# A nanobody interface on a DUF4440 domain-containing protein

This site on a DUF4440 domain-containing protein posed a problem of mixed chemistry. A helix, a strand and several proline-bearing loops presented nonpolar side chains alongside charges and backbone groups, so a binder had to cover greasy surface without leaving polar atoms buried and unpaired. All structures here were computed, and each effect on binding was judged from a model's assessment of the interface rather than measured.

Target sequence: MREDATCHPTSITLTSDPAQHPAVFAAAFNSGDPAAVDQVYEPGGVLVPVPGQPVTGEERMQANARIQALGAPIEVRPRHVYVAGDIALLIVDWTIHGPGADGALVHVEGTATDVARRGADGRWRYVIDNPFGVAGGPQ

Starting nanobody: QLQLVESGGGLVQAGGSLRLSCTASGSVYFQGWFRQGPGKEREFVAYIYVSDSAAYYADSVKGRFTISRDNAKNTLYLQMNSLKSEDTAVYYCAALAIGERNVYVWGKGTRVTVSS

The two are predicted to dock like this:
Amino acid sequence: MREDATCHPTSITLTSDPAQHPAVFAAAFNSGDPAAVDQVYEPGGVLVPVPGQPVTGEERMQANARIQALGAPIEVRPRHVYVAGDIALLIVDWTIHGPGADGALVHVEGTATDVARRGADGRWRYVIDNPFGVAGGPQ
Amino acid sequence: QLQLVESGGGLVQAGGSLRLSCTASGSVYFQGWFRQGPGKEREFVAYIYVSDSAAYYADSVKGRFTISRDNAKNTLYLQMNSLKSEDTAVYYCAALAIGERNVYVWGKGTRVTVSS
Repeated sequence: MREDATCHPTSITLTSDPAQHPAVFAAAFNSGDPAAVDQVYEPGGVLVPVPGQPVTGEERMQANARIQALGAPIEVRPRHVYVAGDIALLIVDWTIHGPGADGALVHVEGTATDVARRGADGRWRYVIDNPFGVAGGPQ
Repeated sequence: QLQLVESGGGLVQAGGSLRLSCTASGSVYFQGWFRQGPGKEREFVAYIYVSDSAAYYADSVKGRFTISRDNAKNTLYLQMNSLKSEDTAVYYCAALAIGERNVYVWGKGTRVTVSS
């Protein structure tokens, strides 16, 4: 890639290894480009930005853009990846930490319970992105 | 550690209104309401993002409930109008704290009873 002057969509390369998909998401997220993040999902892929409230499409992009706007990078640490055919369950610890867009320190963390699927092109995409999937309830 | 304190629950006749409040002790990314009725699973009611005040509602409450936030007071509100017996539940405030290791913090809940 030799382009470096104007507004270009951030290019991402999807992976054929489901264990690497969280790192693909992190790279897209850390680019700061919401369109790059959107590429890691199937078109109908679900994000659960708040437990119990799945979103798709435009709402999904807006939800990811809001957390990107904090301005600090994400780190991801896959804990477990379980594969059954074309479906993978990914348990991933993640942290967004650092000086944010306004210079104030940002720290948000969680453990995701995500589902990815291998597409016809052999590449993995999120079907369910559930970043607070181990969040408890009252008690 | 982030604390959430709910208030405003009570007994109200069907068709009536109540306003719930939830004050957070620290910075939050989003804040919202969940409820659990007798013998039912806990269900999402509404939530709001602090940054842009975008608000989202469960279908069962759209048009009847309004979520809002006073950022200066760090307080979340739920205005509940046209209450039905089906709205009887314990209402829990929940929030995602910024800079906290806990993903969610939950309040102790406030009970709303809608009588016919």

Numbering is sequential along each chain and follows no antibody scheme. Each design was built on and compared with the parent sequence, meaning the best design up to that point.

## The helix and the neighbouring loops

The first design, Y47→S/D52→S, changed the binder's CDR2, where Y47 had rested against target V50 and Q53 and D52 had formed a salt bridge with target R66. The pair was predicted to be very harmful. The nanobody could no longer be placed reliably, perhaps because serine supplies neither a broad ring nor a charge, though the two losses could not be separated.

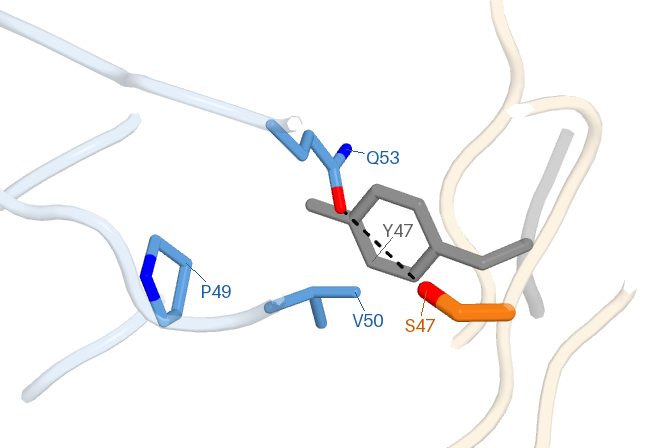
Binder Y47→S near target P49, V50 and Q53, with the old side chain in gray, the new one in orange and target residues in blue. Each close-up shows one of several predicted models, with close polar atoms joined by dashes; the text counts only contacts that most of the models share.

Y29→M replaced a CDR1 tyrosine that lay against R66, I67 and L70 of the target helix and hydrogen-bonded to the I67 backbone. This change was predicted to be very helpful, and the design became the parent sequence. Methionine touched R66 and I67, while binder V103 gained contact with target E109. Since the improvement came despite a lost hydrogen bond, this patch may have suited a nonpolar side chain better than one with a hydroxyl to accommodate.

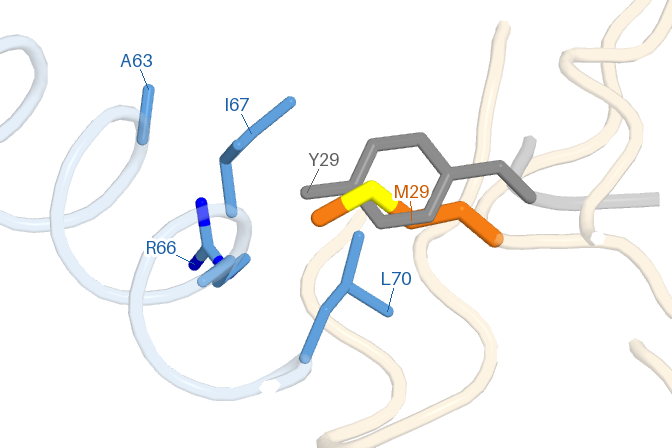
Binder Y29→M beside target A63, R66, I67 and L70.

In CDR3, Y104→F removed the hydroxyl from a ring that touched target P51. It was predicted to be harmless but offered no gain, so tyrosine stayed. Phenylalanine met target P51 and A135, suggesting that the ring was enough for this contact.

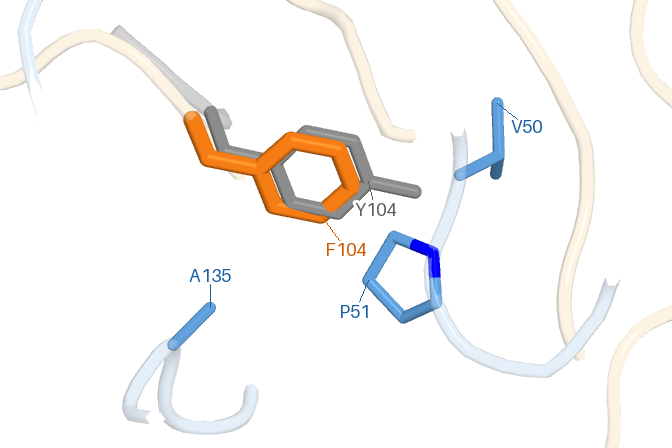
Binder Y104→F with target V50, P51 and A135.

E100→G/Y104→F combined that change beside target P51 with removal of a CDR3 glutamate that only grazed target H107. The prediction was again neutral, and neither change was kept. F104 still met P51 and G100 remained at the fringe of H107, so the glutamate probably contributed little.

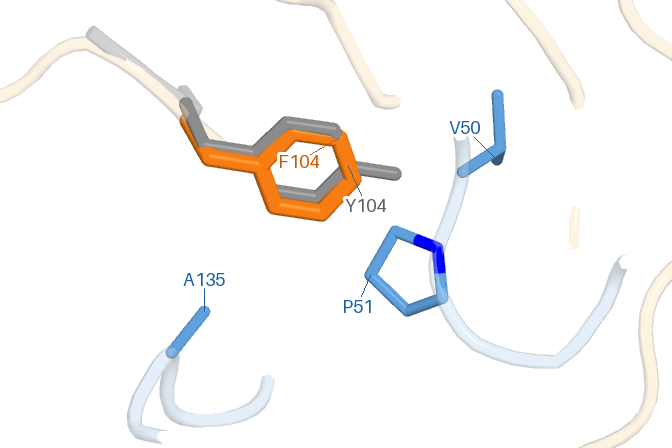
Binder Y104→F, from the paired design, near target V50, P51 and A135.

Y49→E/Y104→L replaced two binder rings, the first lying against target R66 and the second against target P51. Together the changes were predicted to do great harm. No dependable arrangement of the complex emerged. Loss of flat aromatic surface was a plausible cause, but this design could not show at which position.

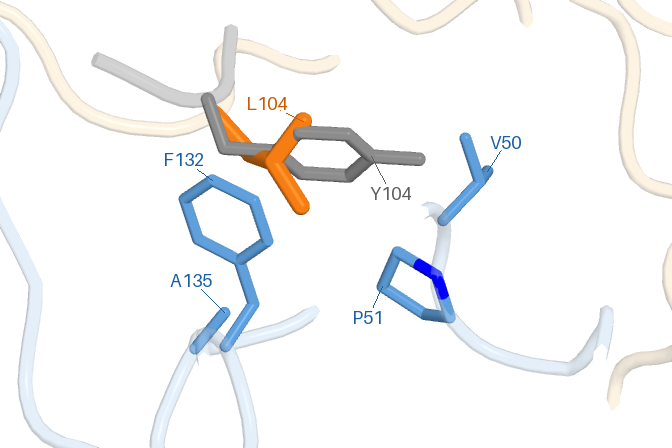
Binder Y104→L among target V50, P51, F132 and A135.

## The strand and its flanks

G99→P/E100→P altered the part of CDR3 beside target H107, where G99 made a backbone-to-backbone hydrogen bond and E100 made only glancing contact. A strongly harmful effect was predicted, and the binding geometry became uncertain. Proline lacks an amide hydrogen and restricts the backbone, so consecutive prolines may have prevented the loop from pairing with the strand.

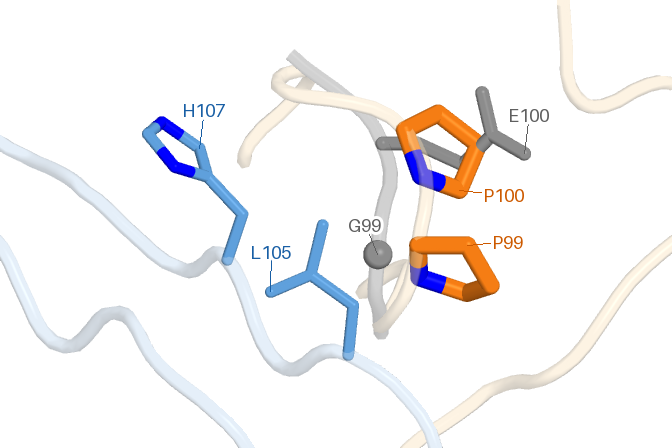
Binder G99→P/E100→P beside target L105 and H107.

F30→Y/V103→S changed a CDR1 ring that touched target V50 and a CDR3 valine that touched target V108, E109 and F132. The combination was predicted to be very helpful and was carried forward as the parent sequence. Y30 contacted target P49 and V50 and hydrogen-bonded to the P49 backbone, while S103 kept V108 and hydrogen-bonded to the E109 backbone. Binder I98 also gained contact with target V108 and a backbone hydrogen bond with H107. Each new hydroxyl had found a main-chain partner, a likely source of the gain, although neither change could be credited alone.

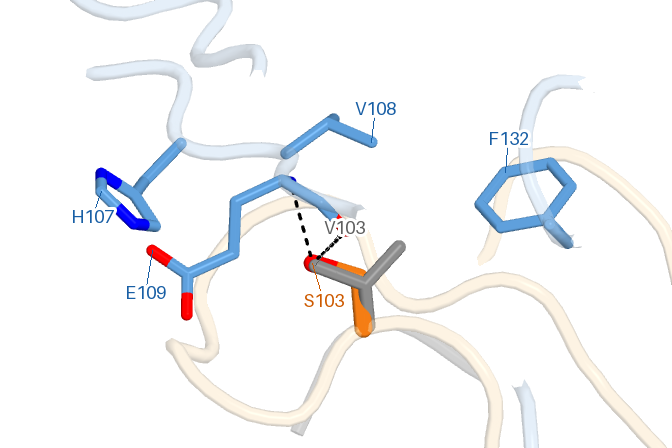
Binder V103→S with target H107, V108, E109 and F132.

In M29→V/R101→Y, the outgoing methionine had touched target R66 and I67, and the CDR3 arginine had brushed target H107 and E109. The pair was predicted to be harmless, without benefit, and the parent sequence stood. V29 met target L70 instead, and Y101 settled against H107 and E109. Binder I98 gained target V106 but lost L70, V108 and its bond to H107, so gains and losses may have cancelled.

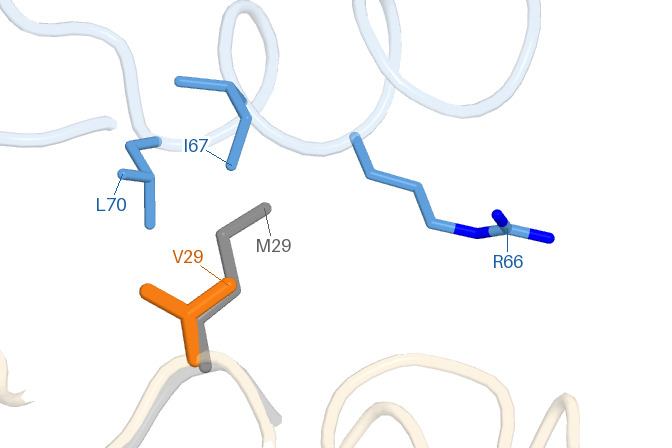
Binder M29→V beside target R66, I67 and L70.

L96→E changed a leucine near the base of CDR3 that lay against target V108 and F132. It was predicted to be severely harmful. Glutamate reached the same residues, which pointed to chemistry as the cause: a carboxylate gives up favourable interactions with water beside nonpolar side chains and receives little in return.

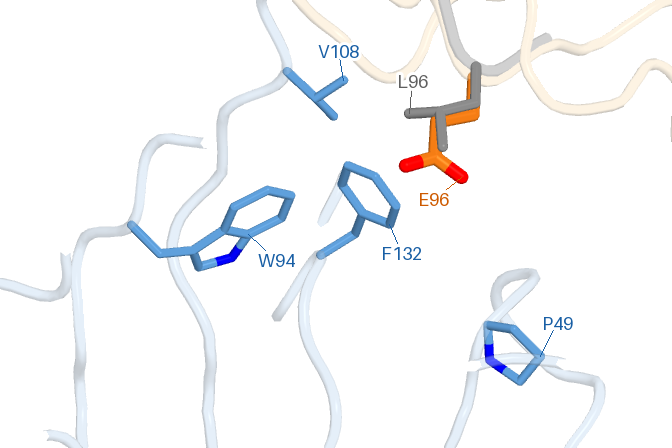
Binder L96→E among target P49, W94, V108 and F132.

E100→H exchanged the binder glutamate at the margin of target H107. The predicted effect was neutral, and the change was not retained. Histidine made equally slight contact, consistent with a side chain that had little part in the interface.

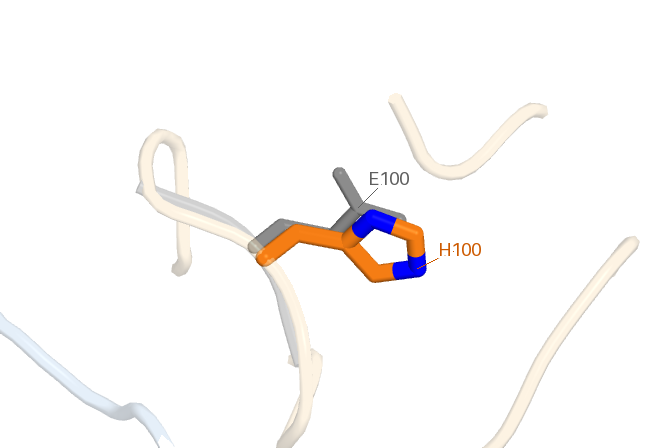
Binder E100→H, with no target residue near enough to be drawn.

## Around the helix arginine

Y49→E, this time alone, replaced the CDR2 tyrosine that lay against target R66. The change was predicted to be very harmful, even though glutamate kept that contact and formed a salt bridge with R66. The arginine already had binder D52 as a partner, so another acid may have added too little to make up for the tyrosine.

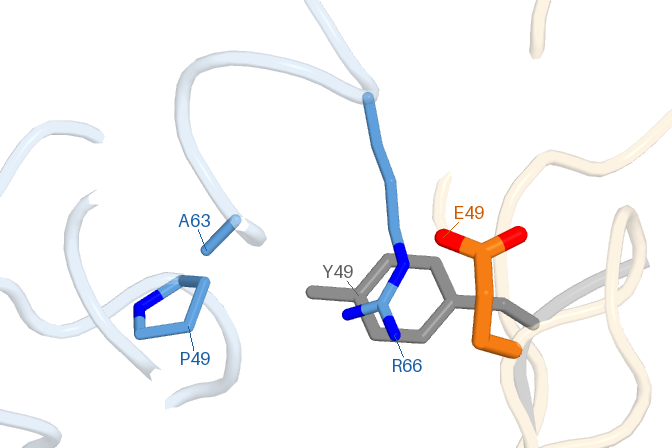
Binder Y49→E near target P49, A63 and R66.

D52→T/R101→Y replaced the aspartate paired with target R66 and the arginine that skirted target H107 and E109. Substantial harm was predicted. T52 scarcely reached R66, and Y101 found no stable partner. Binder Y30 lost its packing against target P49, while I98 traded target V108 and the H107 bond for V106. Because R101→Y had been tolerated in another pairing, the missing salt bridge was the likelier cause.

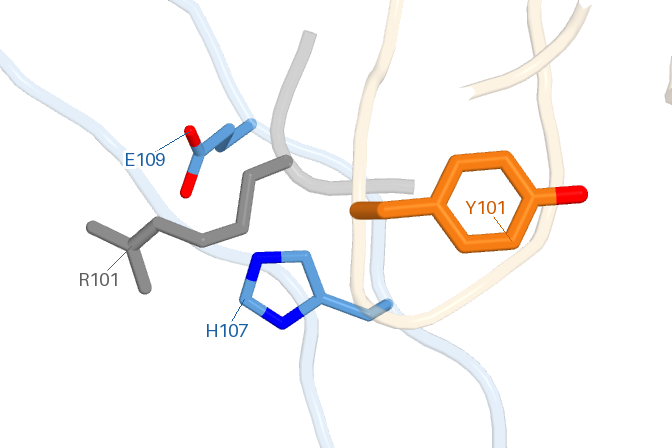
Binder R101→Y beside target H107 and E109.

Y49→F took only the hydroxyl from the ring beside target R66. This was predicted to be harmful, though less so than glutamate. The ring still touched R66, and binder I98 shifted from target V108 to V106. The hydroxyl appeared to matter, but the contacts did not reveal why.

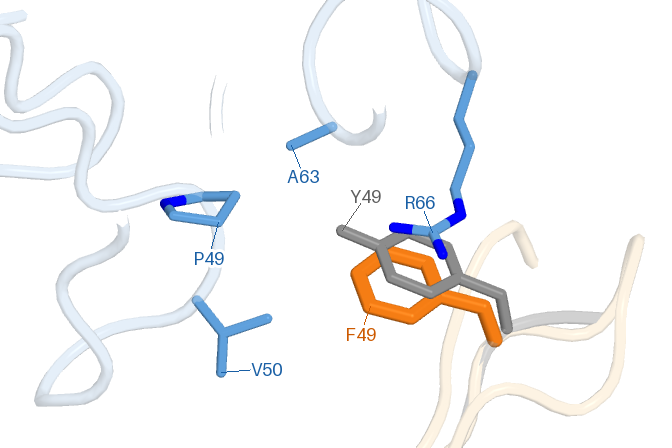
Binder Y49→F with target P49, V50, A63 and R66.

## Across the strand and helix

R101→K/S103→Y changed the arginine at the edge of target H107 and E109, along with the serine that touched target V108 and bonded to the E109 backbone. The pair was predicted to be harmful. K101 held no lasting contact, and Y103 spread over target E109, G110 and F132 without the hydrogen bond. Binder L96 lost target V108, and I98 gained V106 but lost L70 and its H107 bond, suggesting that the larger ring may have displaced the loop.

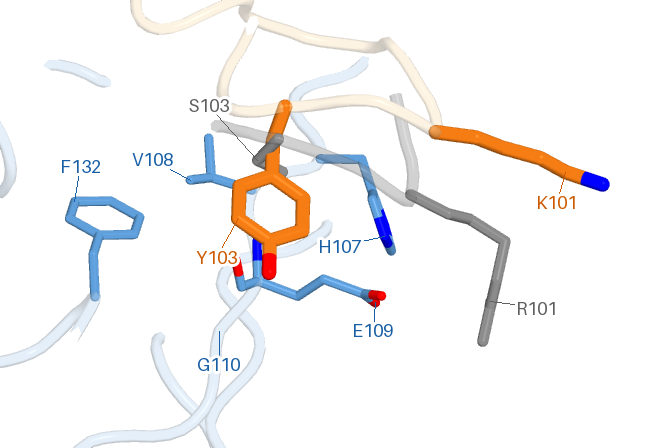
Binder R101→K/S103→Y near target H107, V108, E109, G110 and F132.

I98→D replaced a CDR3 isoleucine that spanned target L70 and V108 and paired its backbone with that of H107. A harmful effect was predicted. Aspartate hydrogen-bonded to the H107 backbone but gave up the nonpolar contacts. Binder M29 and Y30 also lost packing against target R66 and P49, respectively, although W106 gained some against target G136. The isoleucine had probably served as a hydrophobic bridge between helix and strand.

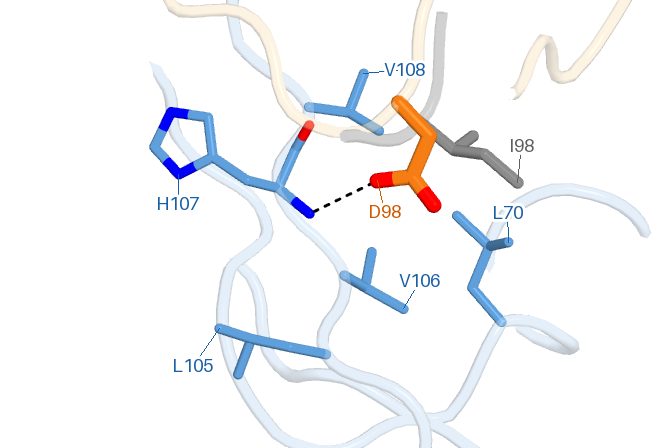
Binder I98→D among target L70, V106, H107 and V108.

D52→E/S103→Y lengthened the acid paired with target R66 and replaced the serine that met target V108 and E109. These changes were predicted to be very harmful, leaving no trustworthy model of the complex. The result was poorer than for the other design with Y103, hinting that the acid's length mattered as well as its charge.

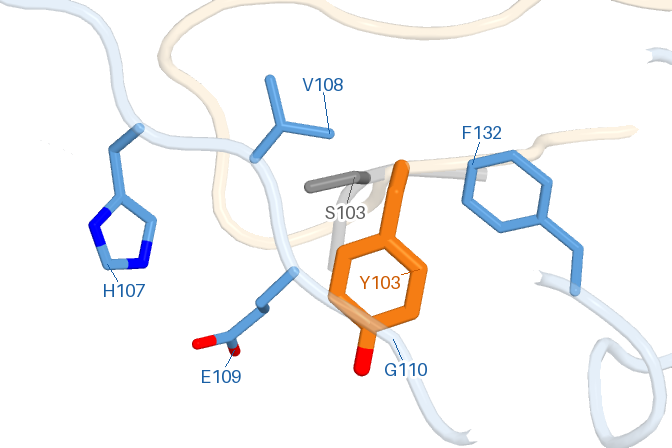
Binder S103→Y beside target H107, V108, E109, G110 and F132.

M29→F/E100→S exchanged the methionine against target R66 and I67 and the glutamate that grazed target H107. The pair was predicted to be helpful, and this design became the parent sequence. F29 covered target L70 as well as R66 and I67, whereas S100 stayed peripheral. The ring, offering tyrosine's reach without its hydroxyl, was the more plausible contributor, but it was not tested alone.

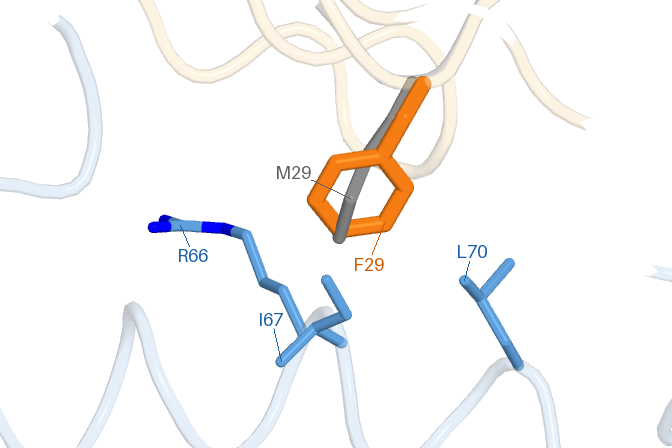
Binder M29→F with target R66, I67 and L70.

S103→W replaced the serine that touched target V108 and hydrogen-bonded to the E109 backbone. On its own, this change was predicted to be harmful. Tryptophan reached target E109, G110, F132 and A135 but lost both V108 and the hydrogen bond. Broader coverage apparently could not replace a small, well-placed polar group.

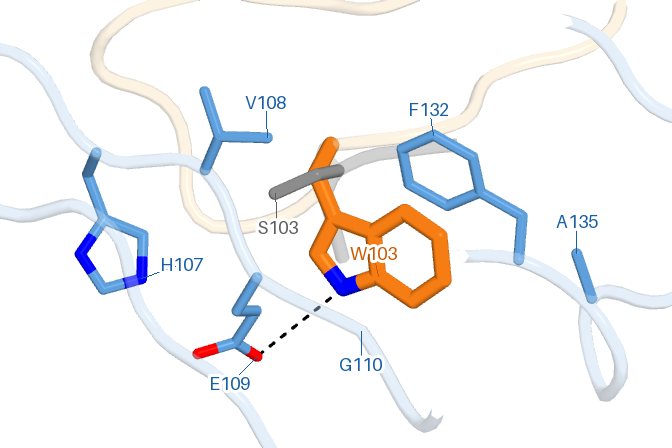
Binder S103→W near target V108, E109, G110, F132 and A135.

## The interface as a whole

The best design overall differed from the start by Y29→F/F30→Y/E100→S/V103→S. Its interface was modelled with confidence, and it was predicted to bind far better than the starting nanobody.

Best sequence: QLQLVESGGGLVQAGGSLRLSCTASGSVFYQGWFRQGPGKEREFVAYIYVSDSAAYYADSVKGRFTISRDNAKNTLYLQMNSLKSEDTAVYYCAALAIGSRNSYVWGKGTRVTVSS

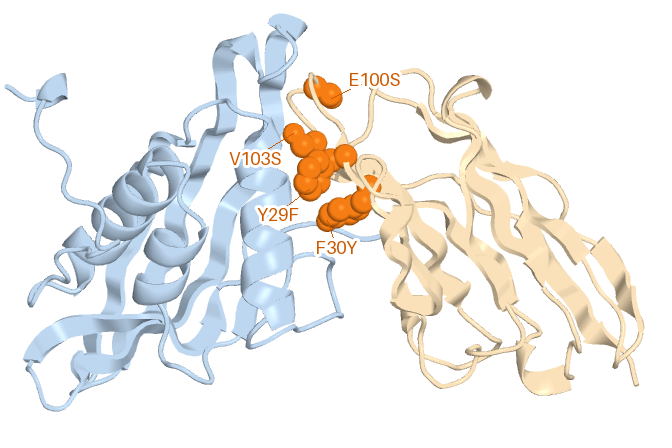
The whole final complex, with the target in pale blue, the binder in pale orange and the side chains that differ from the start as orange spheres.

At the target helix, the predictions favoured a nonpolar residue at binder position 29, with phenylalanine in the best design, and both tyrosine at 49 and aspartate at 52 around target R66. The evidence for D52 came only from paired changes. Along the target strand, they favoured hydrophobic L96 and I98, a backbone at G99 able to pair with target H107, and a small hydrogen-bonding residue at 103. Against target P49, V50, P51 and Q53, the favoured designs carried aromatic rings at 30, 47 and 104, with a hydroxyl reaching the target backbone at 30 and either tyrosine or phenylalanine at 104. Binder F34, R42, F44, Y56, Y92 and W106 completed the modelled interface but were never varied.

The predictions disfavoured acids at binder positions 49, 96 and 98, large rings at 103, and prolines at 99 and 100 together, while position 100 otherwise tolerated varied side chains. Neither an added salt bridge nor wider contact ensured a better prediction. The favoured binder set nonpolar groups against nonpolar surface and placed polar groups where the target offered them a partner.